# Shaping a minibinder for a GIY-YIG nuclease family protein

The target is a GIY-YIG nuclease family protein.

Target sequence: MSHYVYLVQCADGTLYTGYAKNVPQRVAVHNTGKGARYTRTRLPVILLASWHFPTQSAALKREYQIKQLTRQQKLALSTSSVHFRTASEQTVSDAFN

Starting binder sequence: DEELEKMREYVKEMGKILVEAFDLAENGSGDETLEKLAKLFRRRKKLIKKMLKASSSKVLRRRVREMGKQSRLLFGMAVEEYKERIEEEEEQ

Structure prediction before any mutation:
């Protein structure tokens, strides 16, 4: 089961926290301009971090908690979190080169 | 101004490319899906080059390169998701 909370940085430097089952896909939707009211006027957004949860309830609880944090606290979480994998760059290179 | 509006439209086009890649990762099958993903990846590369050419400042070009790096990484995650799904289906 795929439940994630994620953090993006918007073009104006502000941070946006959200929930998704597929974070890369949700970030792509944001950048189409059809994601969220907050982000659609602040494109592009750049993914900073995501966190996996075993249930939607756990993810939504954590999303609420992260939304309450200061910017500095949110950034601290992103530097200590599990990152999306750099192996994905190698996968693309192997597949299409 | 015209440059900013043009860049915003390019960002939206990049978002569409990646959305399509994830749609293929979730729903695509057969050899045609990898060909479609390769085509999208080439479109992503062309779009980044177009955005760099259209960028009039060092600051804007840096931002375009950062977006290029992240879009490549996210595209790779779509391809990886596709390959994992196909492998699981073949094992069943």
């Amino acid at each position: 089961m795929s439940h994630y909370v994620y953090l993006v940085q918007c073009a104006d430097g502000t941070l946006y926290t959200g929930y998704a089952k597929n974070v890369p896909q949700r970030v792509a939707v944001h950048n189409t301009g059809k994601g969220a009211r907050y982000t659609r006027t602040r494109l592009p957004v750049i993914l900073l971090a995501s966190w996996h949860f075993p249930t939607q309830s756990a993810a939504l609880k954590r999303e609420y908690q992260i939304k309450q944090l200061t910017r500095q606290q949110k950034l601290a979480l992103s530097t200590s979190s599990v990152h999306f994998r750099t192996a994905s760059e190698q996968t693309v290179s192997d597949a299409f080169n | 101004d015209e440059e900013l509006e043009k860049m915003r439209e390019y960002v939206k086009e990049m978002g569409k490319i990646l959305v399509e890649a994830f749609d293929l990762a979730e729903n695509g099958s057969g050899d045609e899906t990898l060909e479609k993903l390769a085509k999208l990846f080439r479109r992503r590369k062309k779009l980044i080059k177009k955005m760099l050419k259209a960028s009039s400042s060092k600051v804007l070009r840096r931002r375009v390169r950062e977006m290029g790096k992240q879009s490549r990484l996210l595209f790779g995650m779509a391809v990886e998701e596709y390959k994992e799904r196909i492998e699981e289906e073949e094992e069943q």

Nothing here is measured: every structure and every effect on binding is a prediction.

## Helix 1 and the target surface around A28

In the event of V19F/F75V, the binder's affinity will probably fall far below that of the starting design, our first reference. Binder V19, on helix 1, rests against target A28 and V29, while binder F75, on helix 3, meets target F96. The variant cannot be placed reliably on the target. Phenylalanine may be too bulky for the valine's space, but the two replacements cannot be judged separately.

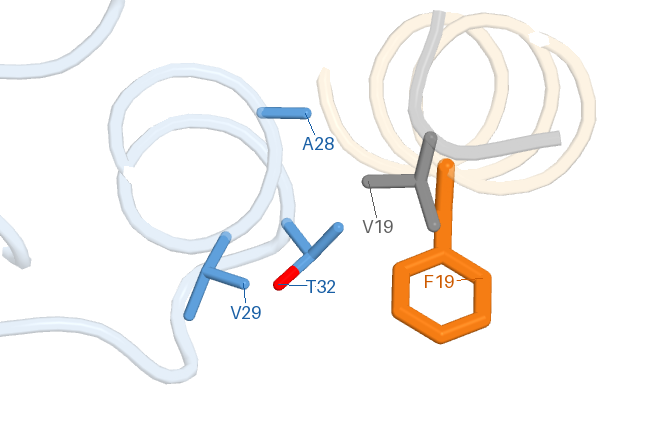
V19F beside target A28, V29 and T32, with the old side chain in gray, the new one in orange and target residues in blue. Dashes in these pictures mark polar contacts in a single prediction; the description keeps to bonds found in a majority of the models.

With V11P/K16P, the binder is expected to bind far less tightly. In the reference, V11 nestles among target N31, L43 and P44, and K16 grazes target T32. Proline lacks the backbone hydrogen that holds a helix together, so these replacements likely distort helix 1. That would explain why no dependable complex emerges.

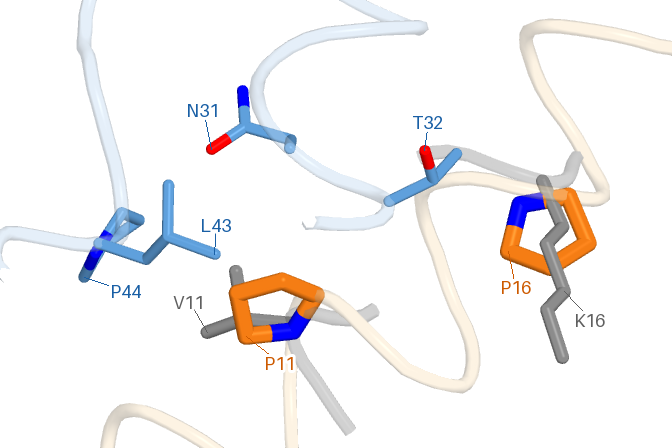
V11P/K16P with target N31, T32, L43 and P44.

## Helix 3 and its neighbors

K12L/L74V/E81T leaves a much weaker binder in the prediction, with no trustworthy binding position. All three original side chains have partners. K12 on helix 1 lies along target T32 and L43, while on helix 3, L74 covers target P24 and V27 and E81 hydrogen bonds to target N22. Each replacement is shorter and may fail to reach, though the damage cannot be assigned to any one of them.

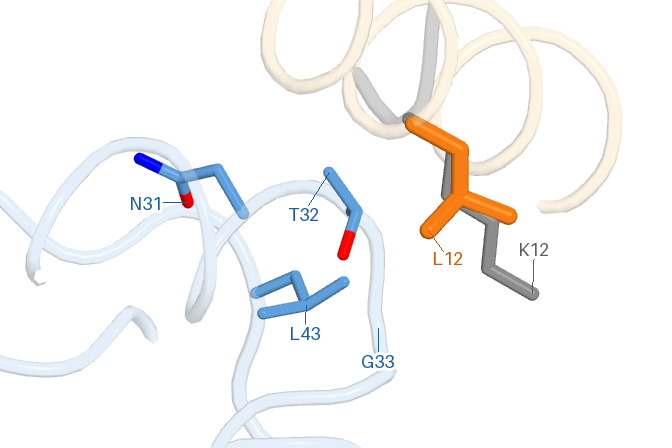
K12L, with the variant laid onto the reference pose, near target N31, T32, G33 and L43.

The E26R/R72L/E81L variant is predicted to bind far less tightly than the reference. Yet binder R26 gains a hydrogen bond to target Q25, and L72 settles against target A87, S88, E89 and V92. Other contacts appear too, including a salt bridge from binder R44 to target E89. The visible loss is at position 81, where leucine cannot hydrogen bond to target N22. That bond may matter more than the gains, or the shift in charge may be unfavorable.

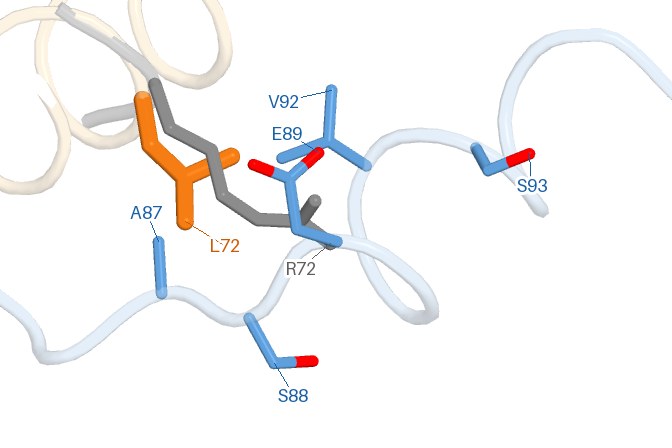
R72L with target A87, S88, E89, V92 and S93.

For F41Y/A54L/L73E, predicted affinity comes out about level, and the starting design remains the reference. On helix 2, tyrosine at 41 keeps the ring's contacts with target V92 and F96, while position 54 has no steady partner. On helix 3, L73 leans on target E89, whereas the new glutamate only brushes target F84, perhaps avoiding a like charge. New contacts may compensate: binder R8 hydrogen bonds to the backbone of target R40, and binder R72 meets target E89.

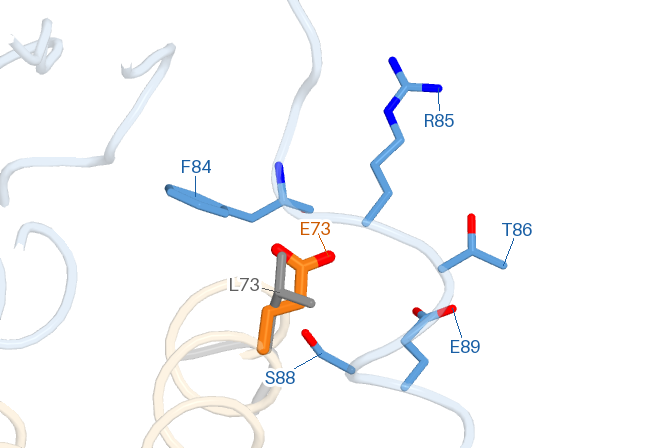
L73E with target F84, R85, T86, S88 and E89.

On V64A/K69E, the computed verdict is an improved binder, and it becomes the reference. The contacts do little to explain why. Both positions are on helix 3, where 64 has no lasting target contact before or after, and 69 merely loses a faint one with target E89. An effect on the binder's own helices or overall charge is possible, since alanine suits a helix better than valine does and K69E reverses a charge.

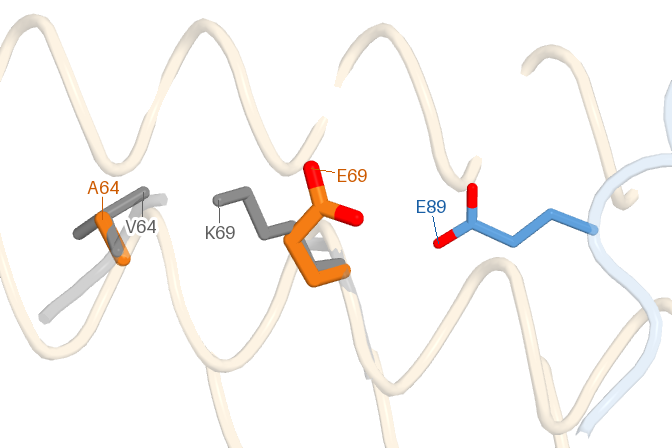
K69E and V64A, shown with target E89.

## Around target V27, I46 and L47

In the event of E66V/Q70S/E81R, predicted affinity drops below the new reference. Binder Q70 lies against target I46 and L47 and hydrogen bonds to the L47 backbone, but the shorter serine only skims I46. Arginine at 81 loses the bond to target N22, and binder V79 loses touch with target F96. Valine at 66 fits against target I46 more closely than glutamate does, apparently without making up for these losses.

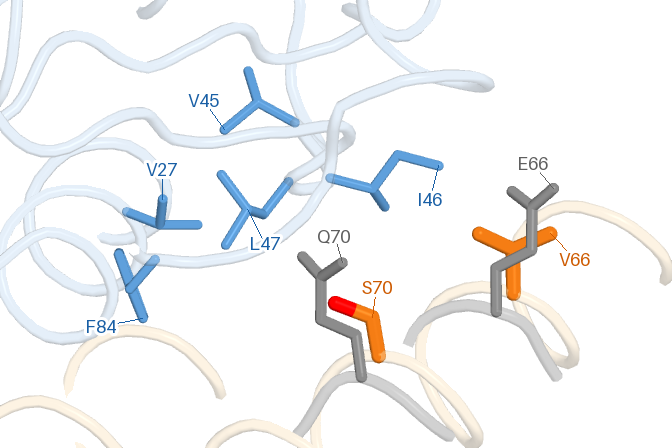
Q70S and E66V with target V27, V45, I46, L47 and F84.

With G15E/E26Q/F75T, the binder is expected to hold the target far less tightly, and its placement becomes uncertain. On helix 1 of the reference, G15 sits just within reach of target A28, N31 and T32, and E26 lightly touches target Q25. Glycine has no side chain, so a glutamate at 15 could wedge the two surfaces apart. The step also removes the binder's F75 ring from target F96, so crowding is only one candidate cause.

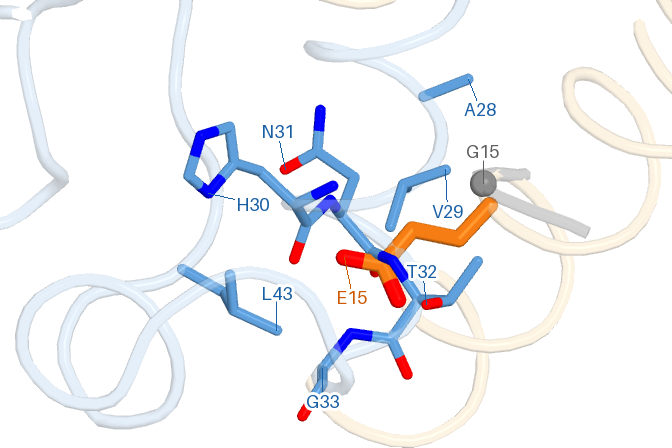
G15E, with the variant laid onto the reference pose, near target A28 through G33 and L43.

K45E/E66I/L74F makes for a stronger predicted binder, and all three replacements pass into the reference. Phenylalanine at 74 keeps leucine's contacts with target P24 and V27 and extends to L47. Isoleucine at 66 sits firmly against target I46, which glutamate hardly reaches, and binder L18 now meets target A28. Position 45, on helix 2, has no steady partner either way. Fuller coverage of this hydrophobic patch is the likely benefit, although none of the replacements is tested alone.

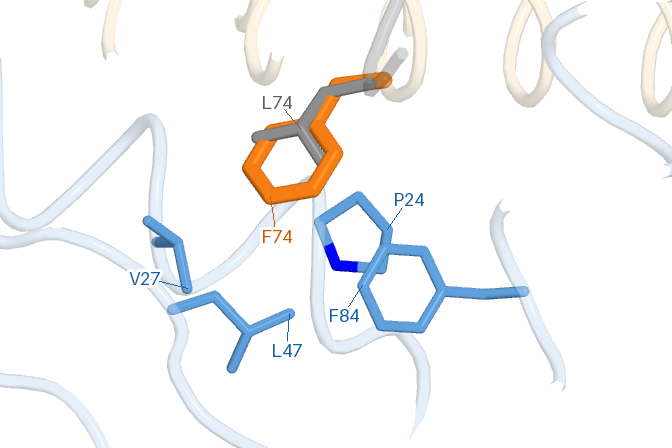
L74F with target P24, V27, L47 and F84.

## The target's tail and the surface around P24

The R72K/F75M variant should, by prediction, bind about as well as the reference, and it is not carried forward. At this stage neither R72 nor F75 on helix 3 keeps a steady contact with the target. Lysine at 72 reaches target V92, and methionine at 75 glances off target V92 and F96. Adding these contacts with the target's C-terminal tail seems to offer little.

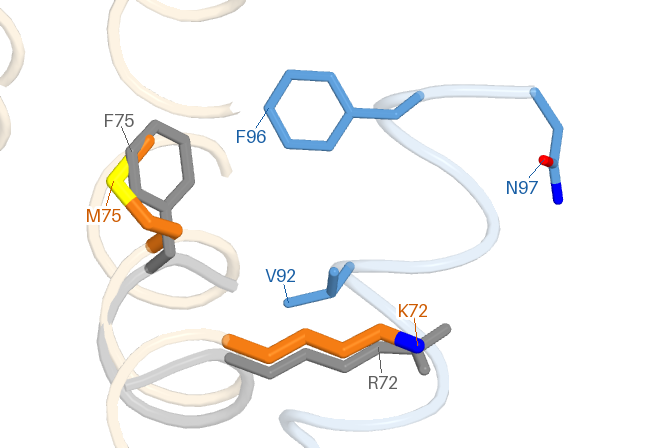
R72K/F75M with target V92, F96 and N97.

For F22N/A38I, predicted affinity is sharply down. Binder F22, on helix 1, spreads its ring across target N22, P24 and Q25, while asparagine retains only Q25. The binder shifts, its F74 leaves target V27 and L47, and its E81 loses the bond to target N22. Position 38 on helix 2 has no steady contact in either design, which suggests that the missing ring is what unseats the interface.

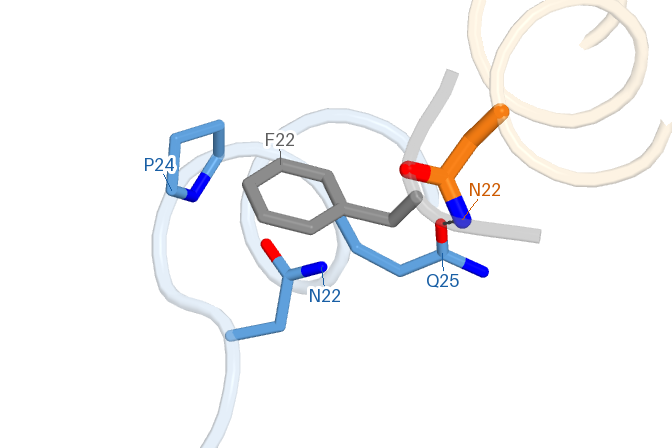
Binder F22N with target N22, P24 and Q25.

On F22Q/G76D, the computed verdict is a severely impaired binder, with no convincing fit to the target. Glutamine is longer than asparagine but likewise offers no flat, nonpolar face to target P24. Binder G76 has no steady target contact, though aspartate there could disturb helix 3. Neither step isolates position 22, but together they point to a need for its ring.

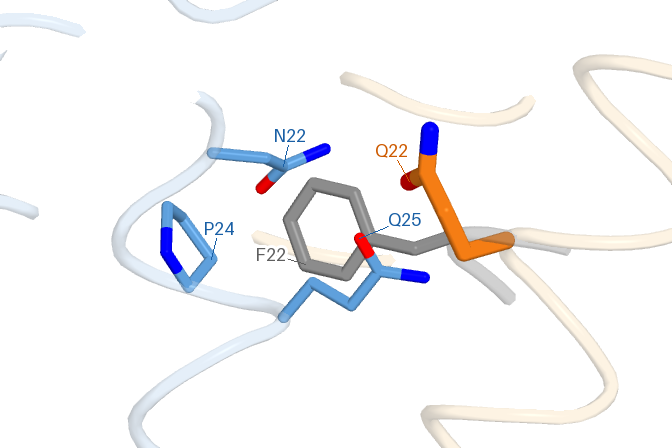
Binder F22Q with target N22, P24 and Q25.

## Along the flanks, from target A11 to F84

In the event of R63Q/E69D, predicted affinity stays roughly put, and so does the reference. Binder R63, on helix 3, touches target A11 and P44 and hydrogen bonds to the A11 backbone. Glutamine keeps only P44, while binder V11 picks up target L43 and position 69 remains without a partner. The arginine's hydrogen bond thus looks dispensable, or at least easily offset.

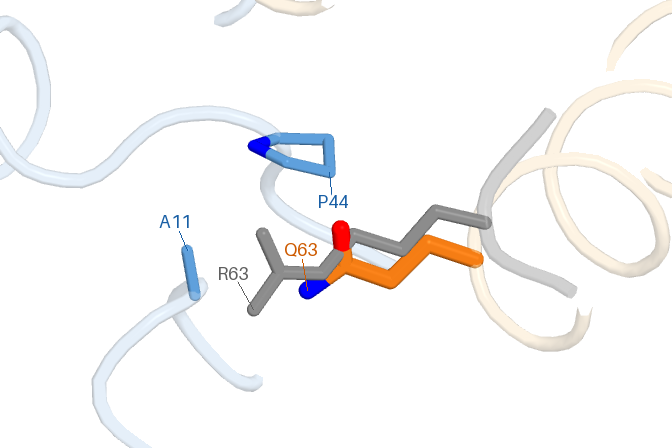
R63Q with target A11 and P44.

With F41L/R72I/M77F, the binder is expected to bind about as tightly, so the reference is again unchanged. Leucine at 41 engages target V92 and F96, and isoleucine at 72 meets target E89. Binder M77 spans target P24 and F84, but the stiffer phenylalanine holds only P24, and binder F22 loses target N22. Gains and losses may cancel, or each may simply be small.

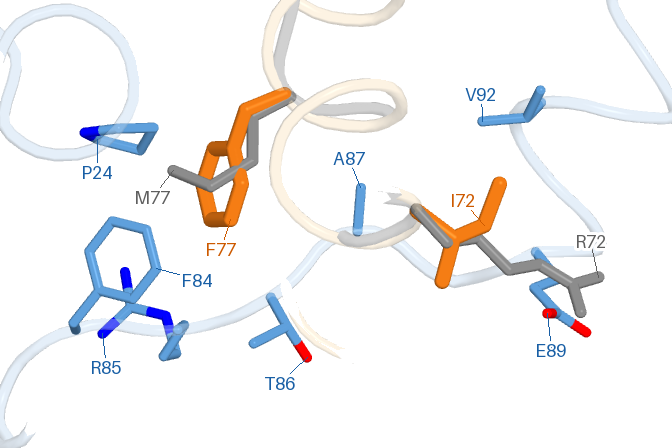
M77F and R72I with target residues including P24, F84, E89 and V92.

## Facing target A28 and F84

L18Q/E80N leaves the binder weaker in the prediction. Glutamine at 18 still touches target A28, but it sets a polar amide against a methyl group that leucine probably suits better. Position 80 on helix 3 has no steady target contact before or after. Binder F22 and E81 both lose their hold on target N22, hinting that the disturbance spreads beyond the replaced residues.

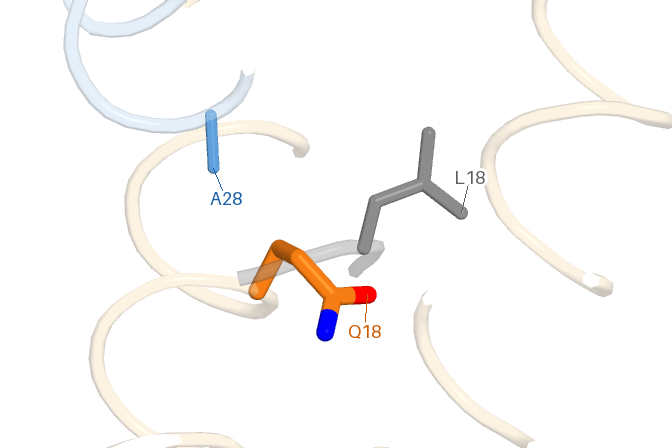
L18Q with target A28.

The L18Y/L73F/E80D variant is expected to bind far less tightly than the reference, and no reliable arrangement of the two proteins emerges. In the reference, L18 sits against target A28 and L73 against target F84, while E80 has no steady partner. The larger rings may crowd those sites, and aspartate is less favorable in a helix than glutamate. The step cannot distinguish these causes.

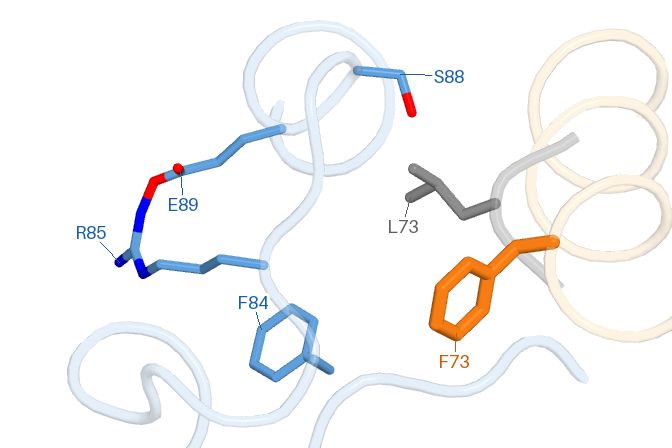
L73F with target F84, R85, S88 and E89.

## The whole interface

The best design overall carries K45E/V64A/E66I/K69E/L74F. It is predicted to bind far better than the starting design, with a confidently modelled interface.

Final binder sequence: DEELEKMREYVKEMGKILVEAFDLAENGSGDETLEKLAKLFRRREKLIKKMLKASSSKVLRRRARIMGEQSRLFFGMAVEEYKERIEEEEEQ

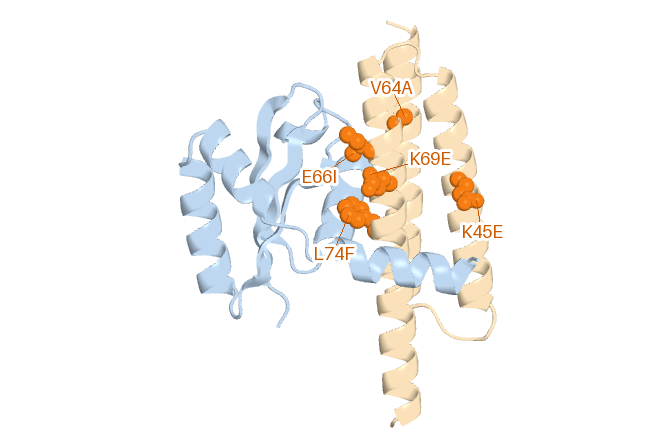
The final complex, with the target in pale blue, the binder in pale orange and the side chains that differ from the start as orange spheres.

The predictions favor a binder that uses helices 1 and 3 to cover the target's nonpolar surface at P24, V27, A28, V29, P44, I46 and L47. On helix 1, that means an aromatic ring at 22, leucine at 18, compact valines at 11 and 19, and probably a long side chain at 12 and glycine at 15. On helix 3, the favored combination is isoleucine at 66 and phenylalanine at 74, alongside methionines at 67 and 77.

Polar side chains with enough reach complete the fit: binder Q70 bonds to the backbone of target L47, and binder E81 to target N22. Every variant that loses the latter bond is predicted to be weaker, though always with other changes present. Binder positions 41, 63 and 77 appear more tolerant, and extra contacts with the target's tail bring no evident benefit.

The replacements to avoid, as far as these combined steps show, are prolines in helix 1, bulky residues at 15, 18 or 19, polar residues at 18 or 22, and shorter side chains at 70 or 74.